# Shaping a nanobody interface against EsiB

Target, secretory immunoglobulin A-binding protein EsiB from an unclassified Arsenophonus (possibly a single domain): MSAAYKQETDAQNNLAVLYATGKGIKKNIFRAIMWFATAAKLNNTVAKENLTRLQTSLVVKPTDLKLSKKYD

Starting nanobody: EVQLVESGGGLVEAGGSLRLSCVASGLDFVDYNMAWFRQVPGQEREFVSHISFDGRKTYYADSVKGRFTISRDNAKNAMYLQMNELKPDDTAVYYCAAEDIFNTGPRRAENYDFWGQGTQVTVSS

Folding the sequences together gives this model.
């Protein structure tokens, strides 16, 4: 996997973190999951670990879990 | 507004024990890793201990390992530090701190978004 490809998936991971935390943009858990999953499918291991962390935190927050299941 | 409030500090003789508490409000506690830092006047804040959001990973500074135990109770929005075998060198203001679960540097004070006001621990010889 090329260095340019890894830079792109790192950017996807960083964008997902911003959506998950709401730091500098409006918090959006659905988009956070989508961007973490996209980077993880492209073999970004940090994104895979972050997706797991986010999913684990959602298990203890039923309200956020309901929002992540919503159709837009 | 996010507030972290420490308690349990005090004066104790060397070899004694104290239990610090930190109660959080204004945040969703399970979105945060939690840590204790300490500071002596004129020095930078020193990492003491860290506990992950789910309580499954803990880290300790070498100087406190085996003597201090960090824990959290997510139902109470609280974190604790059990300090045993206290030494005069443990004298400091102890701070509770919170960082988001995606940060990768648990020992780095600059990664923590929220801080308490601190509680004084004084260990006499």
């Amino acid at each position: 996997m090329s260095a340019a490809y890894k830079q792109e998936t790192d950017a996807q991971n960083n964008l997902a973190v911003l959506y998950a935390t709401g730091k500098g943009i409006k918090k959006n858990i659905f988009r956070a999951i989508m961007w973490f999953a996209t980077a993880a499918k492209l073999n970004n291991t940090v994104a895979k670990e972050n997706l797991t962390r986010l999913q684990t935190s959602l298990v203890v927050k039923p309200t956020d879990l309901k929002l992540s299941k919503k159709y837009d | 507004e996010v507030q972290l409030v420490e308690s349990g500090g005090g004066l104790v003789e060397a070899g004694g024990s104290l239990r610090l508490s930190c109660v959080a409000s204004g945040l969703d506690f399970v979105d945060y890793n939690m840590a204790w830092f300490r500071q002596v006047p004129g020095q930078e804040r020193e990492f003491v201990s860290h506990i992950s959001f789910d309580g499954r990973k803990t880290y300790y500074a070498d100087s406190v390992k085996g003597r201090f135990t960090i824990s959290r109770d997510n139902a109470k929005n609280a974190m604790y530090l059990q300090m045993n075998e206290l030494k005069p060198d443990d004298t400091a203001v102890y701070y509770c701190a919170a960082e988001d679960i995606f940060n990768t540097g648990p020992r780095r004070a600059e990664n923590y978004d929220f801080w308490g006001q601190g509680t004084q621990v004084t260990v006499s010889s």

The site is mostly helical. It combines nonpolar target residues, including Val17, Phe36, Leu54 and Val60, with positively charged Arg53 and the loop residues Lys23, Lys27 and Lys61. The nanobody approaches through its binding loops, CDR1, CDR2 and CDR3. Numbering runs sequentially along each chain, not by an antibody scheme.

Every structure and effect on binding described here is computed, not measured. Each variant is built from and compared with the reference, meaning the best design so far. Replacements are always in the nanobody.

## CDR2, CDR1 and the target's lysines

Q: What does Phe53Leu do in CDR2?

A: It underperforms the starting design in silico. Phe53 rests against target Arg53, Thr56 and Ser57, whereas the leucine variant cannot be placed reliably. The broad ring may suit this surface better in the starting background.

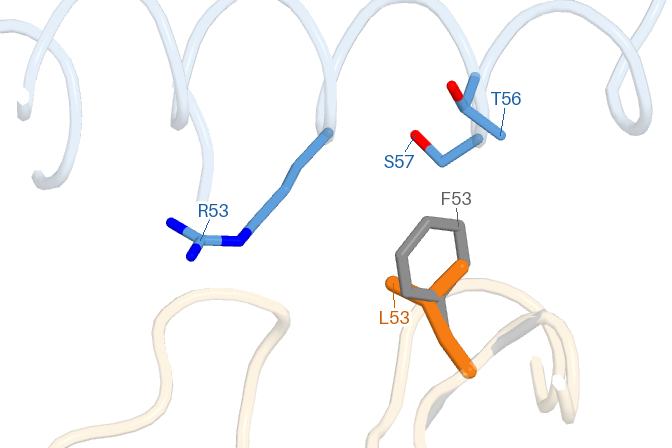
Phe53Leu overlaid on the reference pose, with the old side chain gray, the new one orange, and target Arg53, Thr56 and Ser57 blue. In every panel, a dashed line is a polar contact in that particular model; the description keeps to bonds found in a majority of the models.

Q: How do Asp28Tyr in CDR1 and Asp113Trp in CDR3 fare?

A: The pair is expected to reduce affinity. Asp28 forms a salt bridge with target Lys61, and Asp113 with target Lys23. Neutral aromatics cannot supply those charge pairs, which may be why the variant's position is uncertain.

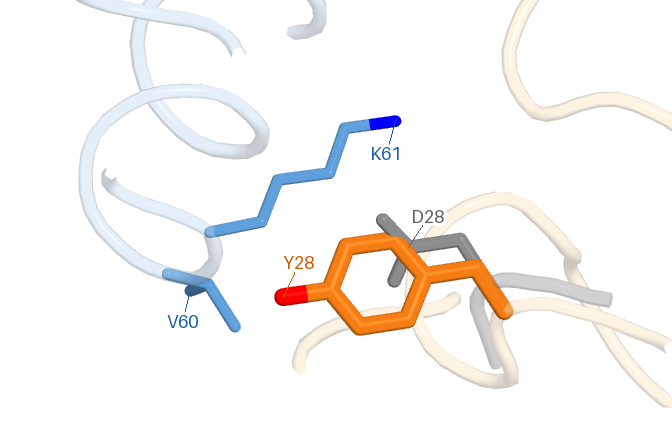
Asp28Tyr beside target Val60 and Lys61.

Q: What about Val30Thr in CDR1?

A: The modelled interaction gets stronger, making this the reference. Valine touches target Val60 and Lys61; threonine, similar in size but more polar, keeps only Val60. Nanobody Asp28 also no longer sits near target Asp64, so reduced repulsion may contribute.

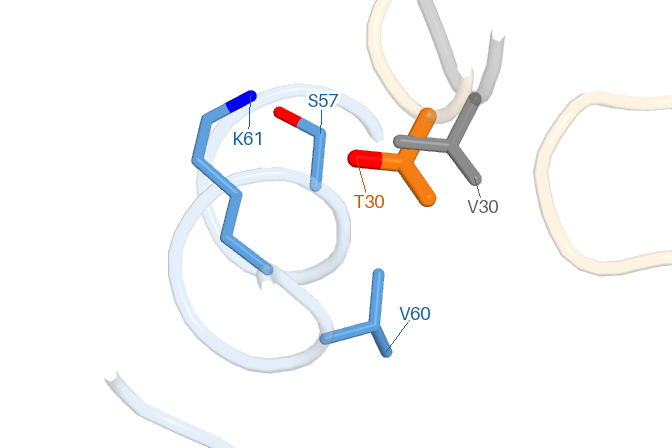
Val30Thr with target Ser57, Val60 and Lys61.

## CDR3 and its neighboring loops

Q: What follows from Thr30Gln, Phe53Tyr and Phe102Leu, one in each loop?

A: The variant is far less likely to bind, by the model. In the reference, Phe102 nestles among target Val17, Ala20, Thr21, Phe36, Asn50 and Leu54, a largely nonpolar patch. No dependable complex emerges, and since Thr30 and Phe53 also touch the target, the cause cannot be singled out.

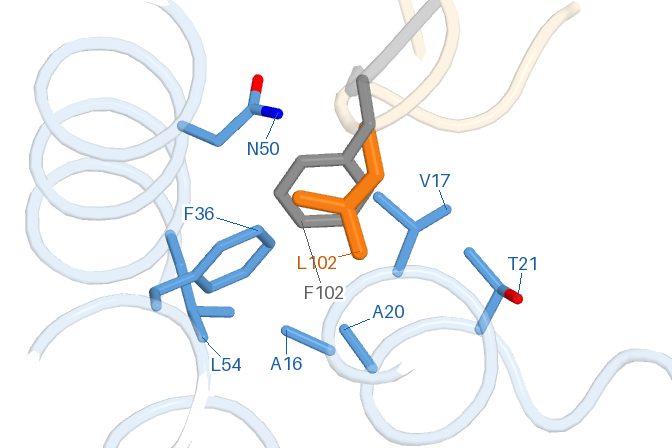
Phe102Leu overlaid on the reference pose, near target Val17, Phe36 and Leu54.

Q: And Asp28Thr with Phe102Ser?

A: These are predicted to be very harmful. Threonine removes the charge paired with target Lys61, while small, polar serine probably covers little of the nonpolar patch. The resulting binding geometry is unresolved.

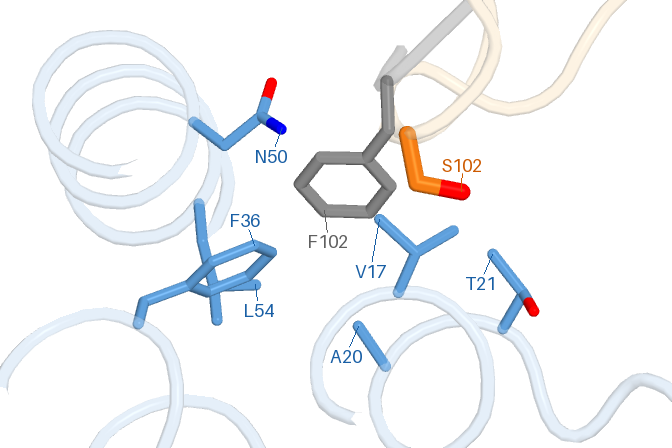
Phe102Ser overlaid on the reference pose, near target Ala20, Phe36 and Leu54.

Q: What happens with Asp31Glu in CDR1, plus Glu99Ile and Thr104Gln in CDR3?

A: This variant outperforms the reference in silico and takes its place. Asp31 pairs with target Lys27 and Lys61; the longer glutamate keeps only Lys27, while nanobody Thr30 gains contact with Lys61. Gln104 grazes target Asn50 and Arg53, where threonine has no lasting contact. Position 99 stays off the target throughout. No single replacement can be credited.

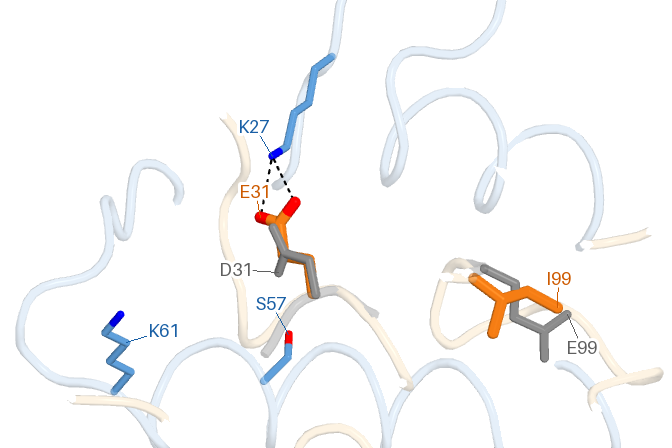
Asp31Glu and Glu99Ile with target Lys27, Ser57 and Lys61.

Q: What if Glu31Asp and Gln104Thr accompany Asn33Asp in CDR1?

A: The modelled interaction gets much weaker. The variant alters the residues meeting target Lys27, Asn50 and Arg53, and has no trustworthy placement. Earlier references tolerate Asp31 and Thr104, so suspicion falls on the new charge at 33, although Asn33 makes no regular target contact and its replacement is not tested alone.

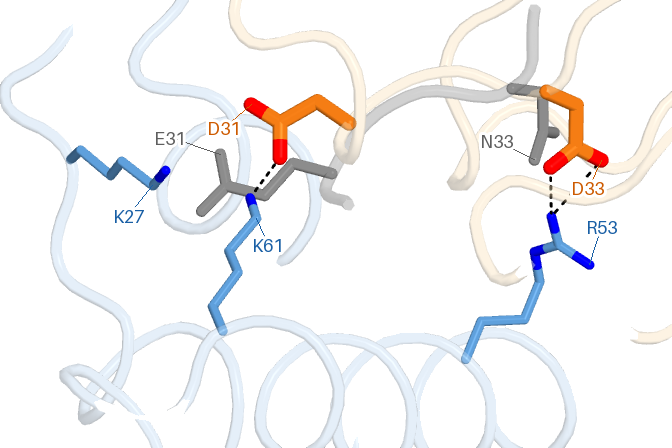
Glu31Asp and Asn33Asp with target Lys27, Arg53 and Lys61.

## The nonpolar patch facing CDR3

Q: What does Phe102Leu do by itself?

A: It is expected to reduce affinity sharply. Leucine remains hydrophobic, yet the model no longer settles on a complex. The patch around target Phe36 and Leu54 seems to need phenylalanine's size and flat shape.

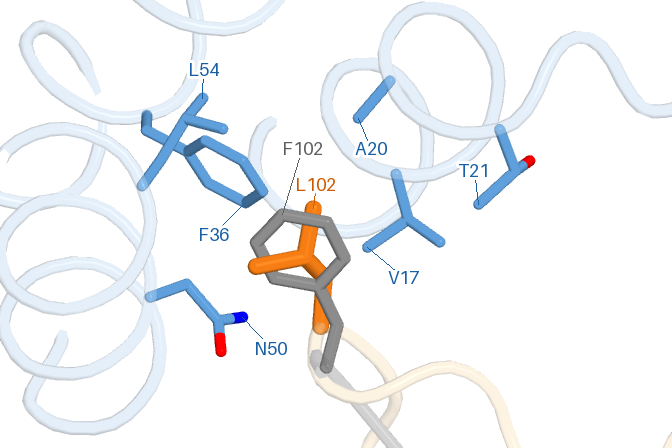
Phe102Leu facing target Val17, Phe36 and Leu54.

Q: How do Phe53Tyr, Ile101Pro and Phe102Tyr work together?

A: They underperform badly in silico, leaving the arrangement uncertain. In the reference, Phe53 also reaches target Val60, and Ile101 leans on target Arg53. Proline may distort CDR3, and each tyrosine adds a hydroxyl that could be costly to bury.

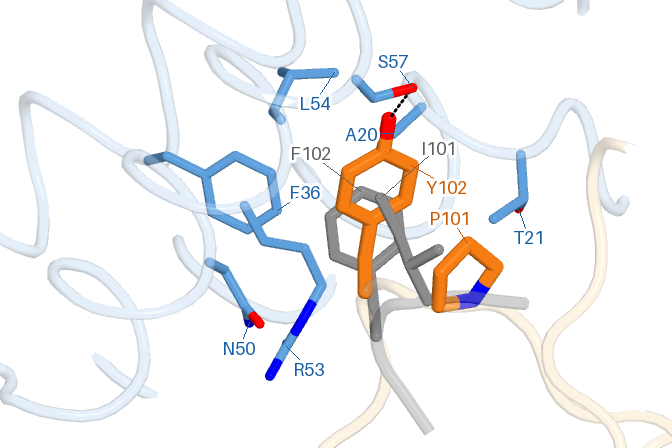
Phe102Tyr and Ile101Pro near target Phe36, Arg53 and Leu54.

Q: What comes of Asp100Asn with Phe102Trp?

A: By the model, binding becomes far less likely. Asp100 touches target Thr21 and pairs with target Lys23. Asparagine lacks that charge, and tryptophan may crowd the neighboring patch; either could explain why no convincing complex appears.

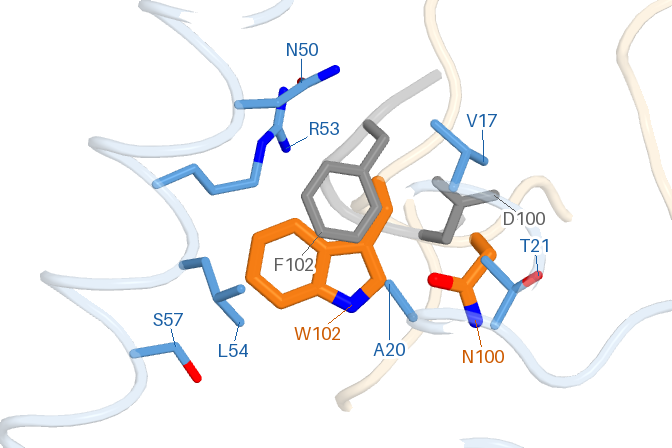
Phe102Trp and Asp100Asn near target Val17, Thr21 and Leu54.

Q: And Phe102Met alone?

A: It is predicted to be very harmful. Flexible methionine replaces the rigid ring against target Phe36 and its neighbors, and the fit becomes unreliable. As with leucine, hydrophobicity alone appears insufficient.

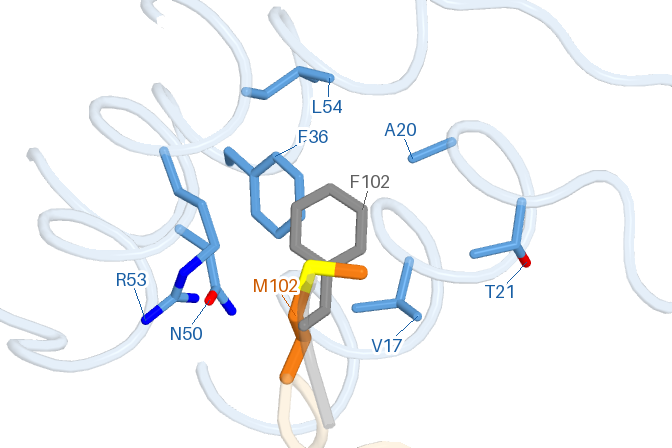
Phe102Met facing target Val17, Phe36 and Leu54.

## The flanks of CDR3 and the CDR2 surface

Q: What do Pro106Tyr and Asn111Lys do further along CDR3?

A: They are expected to enhance affinity, and both join the reference. Neither position holds a target contact before or after, so the contacts do not explain the gain.

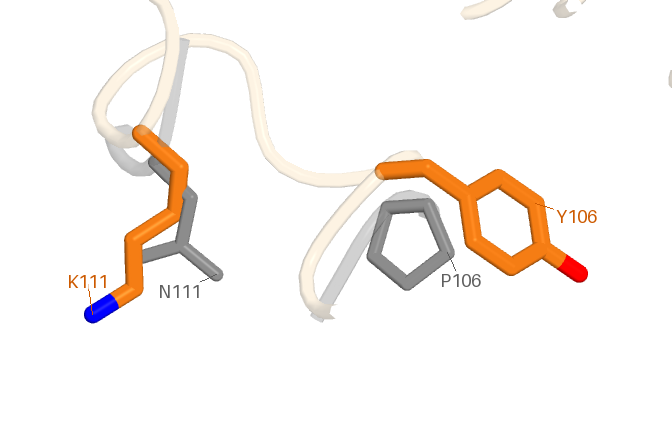
Pro106Tyr and Asn111Lys, with no target residue near enough to draw.

Q: How does Asp28Thr with Phe53Leu fare?

A: The pair outperforms the reference in silico and is carried forward. Thr28 gives up a salt bridge, by now with target Lys27, while Leu53 keeps the ring's contacts with target Thr56, Ser57 and Val60. Nanobody Asp54 newly meets target Thr56, and framework Asn74 meets target Leu65, perhaps compensating. Since Phe53Leu alone underperforms in the starting design, its effect seems to depend on the surrounding sequence.

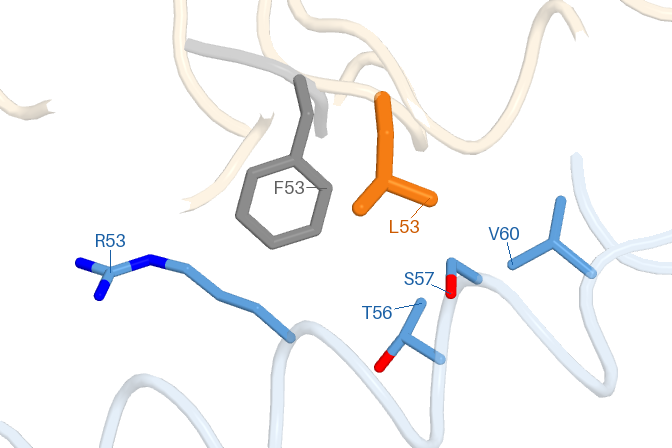
Phe53Leu beside target Arg53, Thr56, Ser57 and Val60.

Q: What results from Leu53Gly and Asp113Ala?

A: The modelled interaction becomes far weaker. Glycine loses leucine's contacts with target Thr56, Ser57 and Val60, and alanine loses the salt bridge to target Lys23. The nanobody shifts: its Thr30 meets target Ser57, but its Asn74 and Ala75 leave target Leu65 and Pro62. Lost packing and lost charge pairing may both contribute.

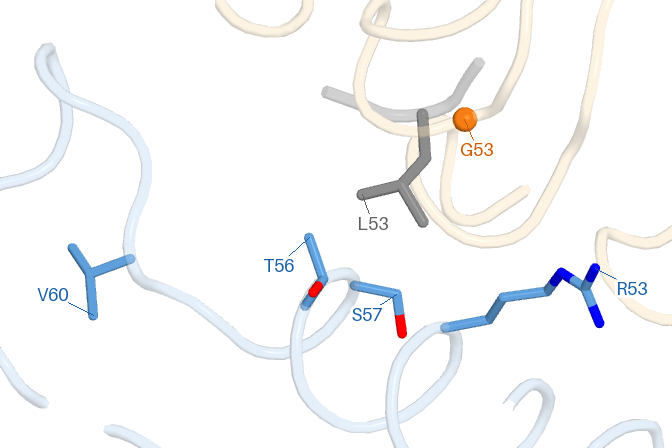
Leu53Gly beside target Thr56, Ser57 and Val60.

Q: What about Ser52Asp in CDR2, with Gly105Leu and Ala109Pro in CDR3?

A: The combination is predicted to be helpful and becomes the reference. None of these positions consistently touches the target, before or after. The nanobody repositions, settling Gln104 against target Arg53 and releasing the framework contacts with target Leu65 and Pro62. An indirect effect on loop shape is plausible.

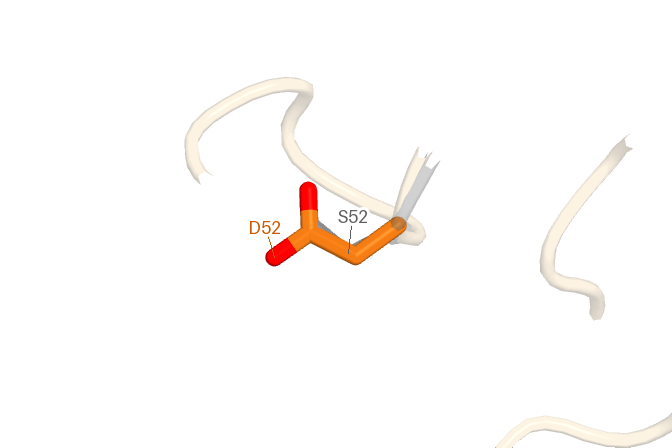
Ser52Asp, with no target residue near enough to draw.

Q: What do Thr30Ser, Asp54Thr and Phe102Trp do?

A: They underperform by a wide margin in silico, so the reference stands. Thr30 contacts target Val60 and Lys61, Asp54 contacts target Thr56, and Phe102 occupies the nonpolar patch; their replacements cannot be located with confidence. Tryptophan may again be too bulky, though it is never tested alone.

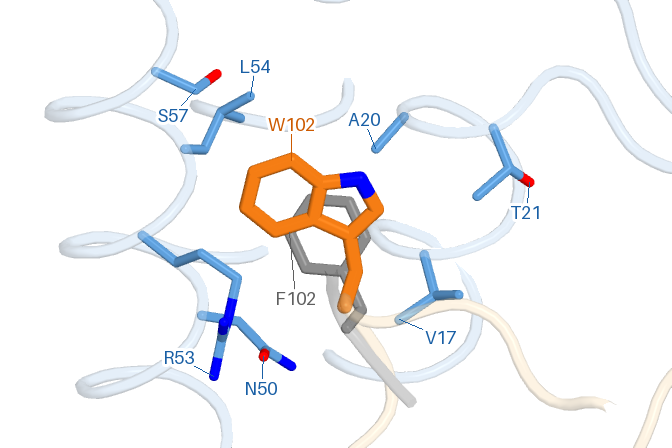
Phe102Trp near target Val17, Thr21 and Leu54.

## The whole interface

The best design carries Asp28Thr, Val30Thr, Asp31Glu, Ser52Asp, Phe53Leu, Glu99Ile, Thr104Gln, Gly105Leu, Pro106Tyr, Ala109Pro and Asn111Lys. It far outperforms the starting nanobody in silico, with a confidently predicted interface.

Its sequence: EVQLVESGGGLVEAGGSLRLSCVASGLTFTEYNMAWFRQVPGQEREFVSHIDLDGRKTYYADSVKGRFTISRDNAKNAMYLQMNELKPDDTAVYYCAAIDIFNQLYRRPEKYDFWGQGTQVTVSS

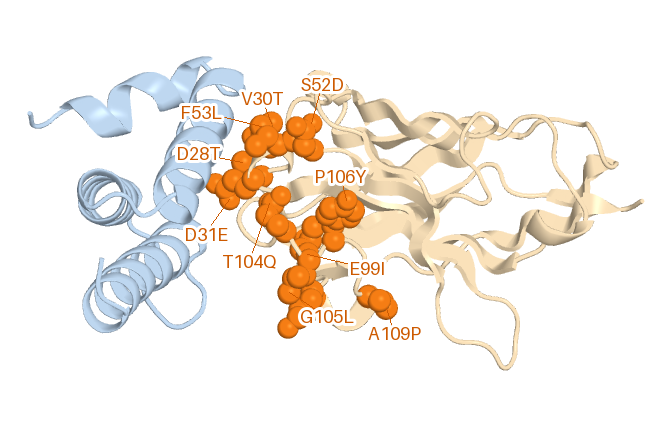
The final complex, with the target pale blue, the nanobody pale orange and side chains that differ from the start as orange spheres.

Above all, the predictions favor phenylalanine at nanobody position 102, against the patch around target Phe36 and Leu54. Leucine and methionine each cause large predicted losses there, as do the combinations containing serine, tyrosine or tryptophan.

Around that ring, they favor acidic side chains facing the target's lysines: Asp100 and Asp113 toward Lys23, and Glu31 toward Lys27. Ile101 and Gln104 lie against target Arg53, with the glutamine also forming a hydrogen bond. These residues are only changed in combinations, so their individual worth is less certain.

Threonine is preferred to valine at position 30, beside target Val60. Position 53 appears to want a substantial hydrophobic side chain against target Thr56 and Ser57, either phenylalanine or leucine depending on context. The predictions argue against replacing Phe102 and, more tentatively, against stripping the side chain from position 53 or neutralizing the acids facing target Lys23.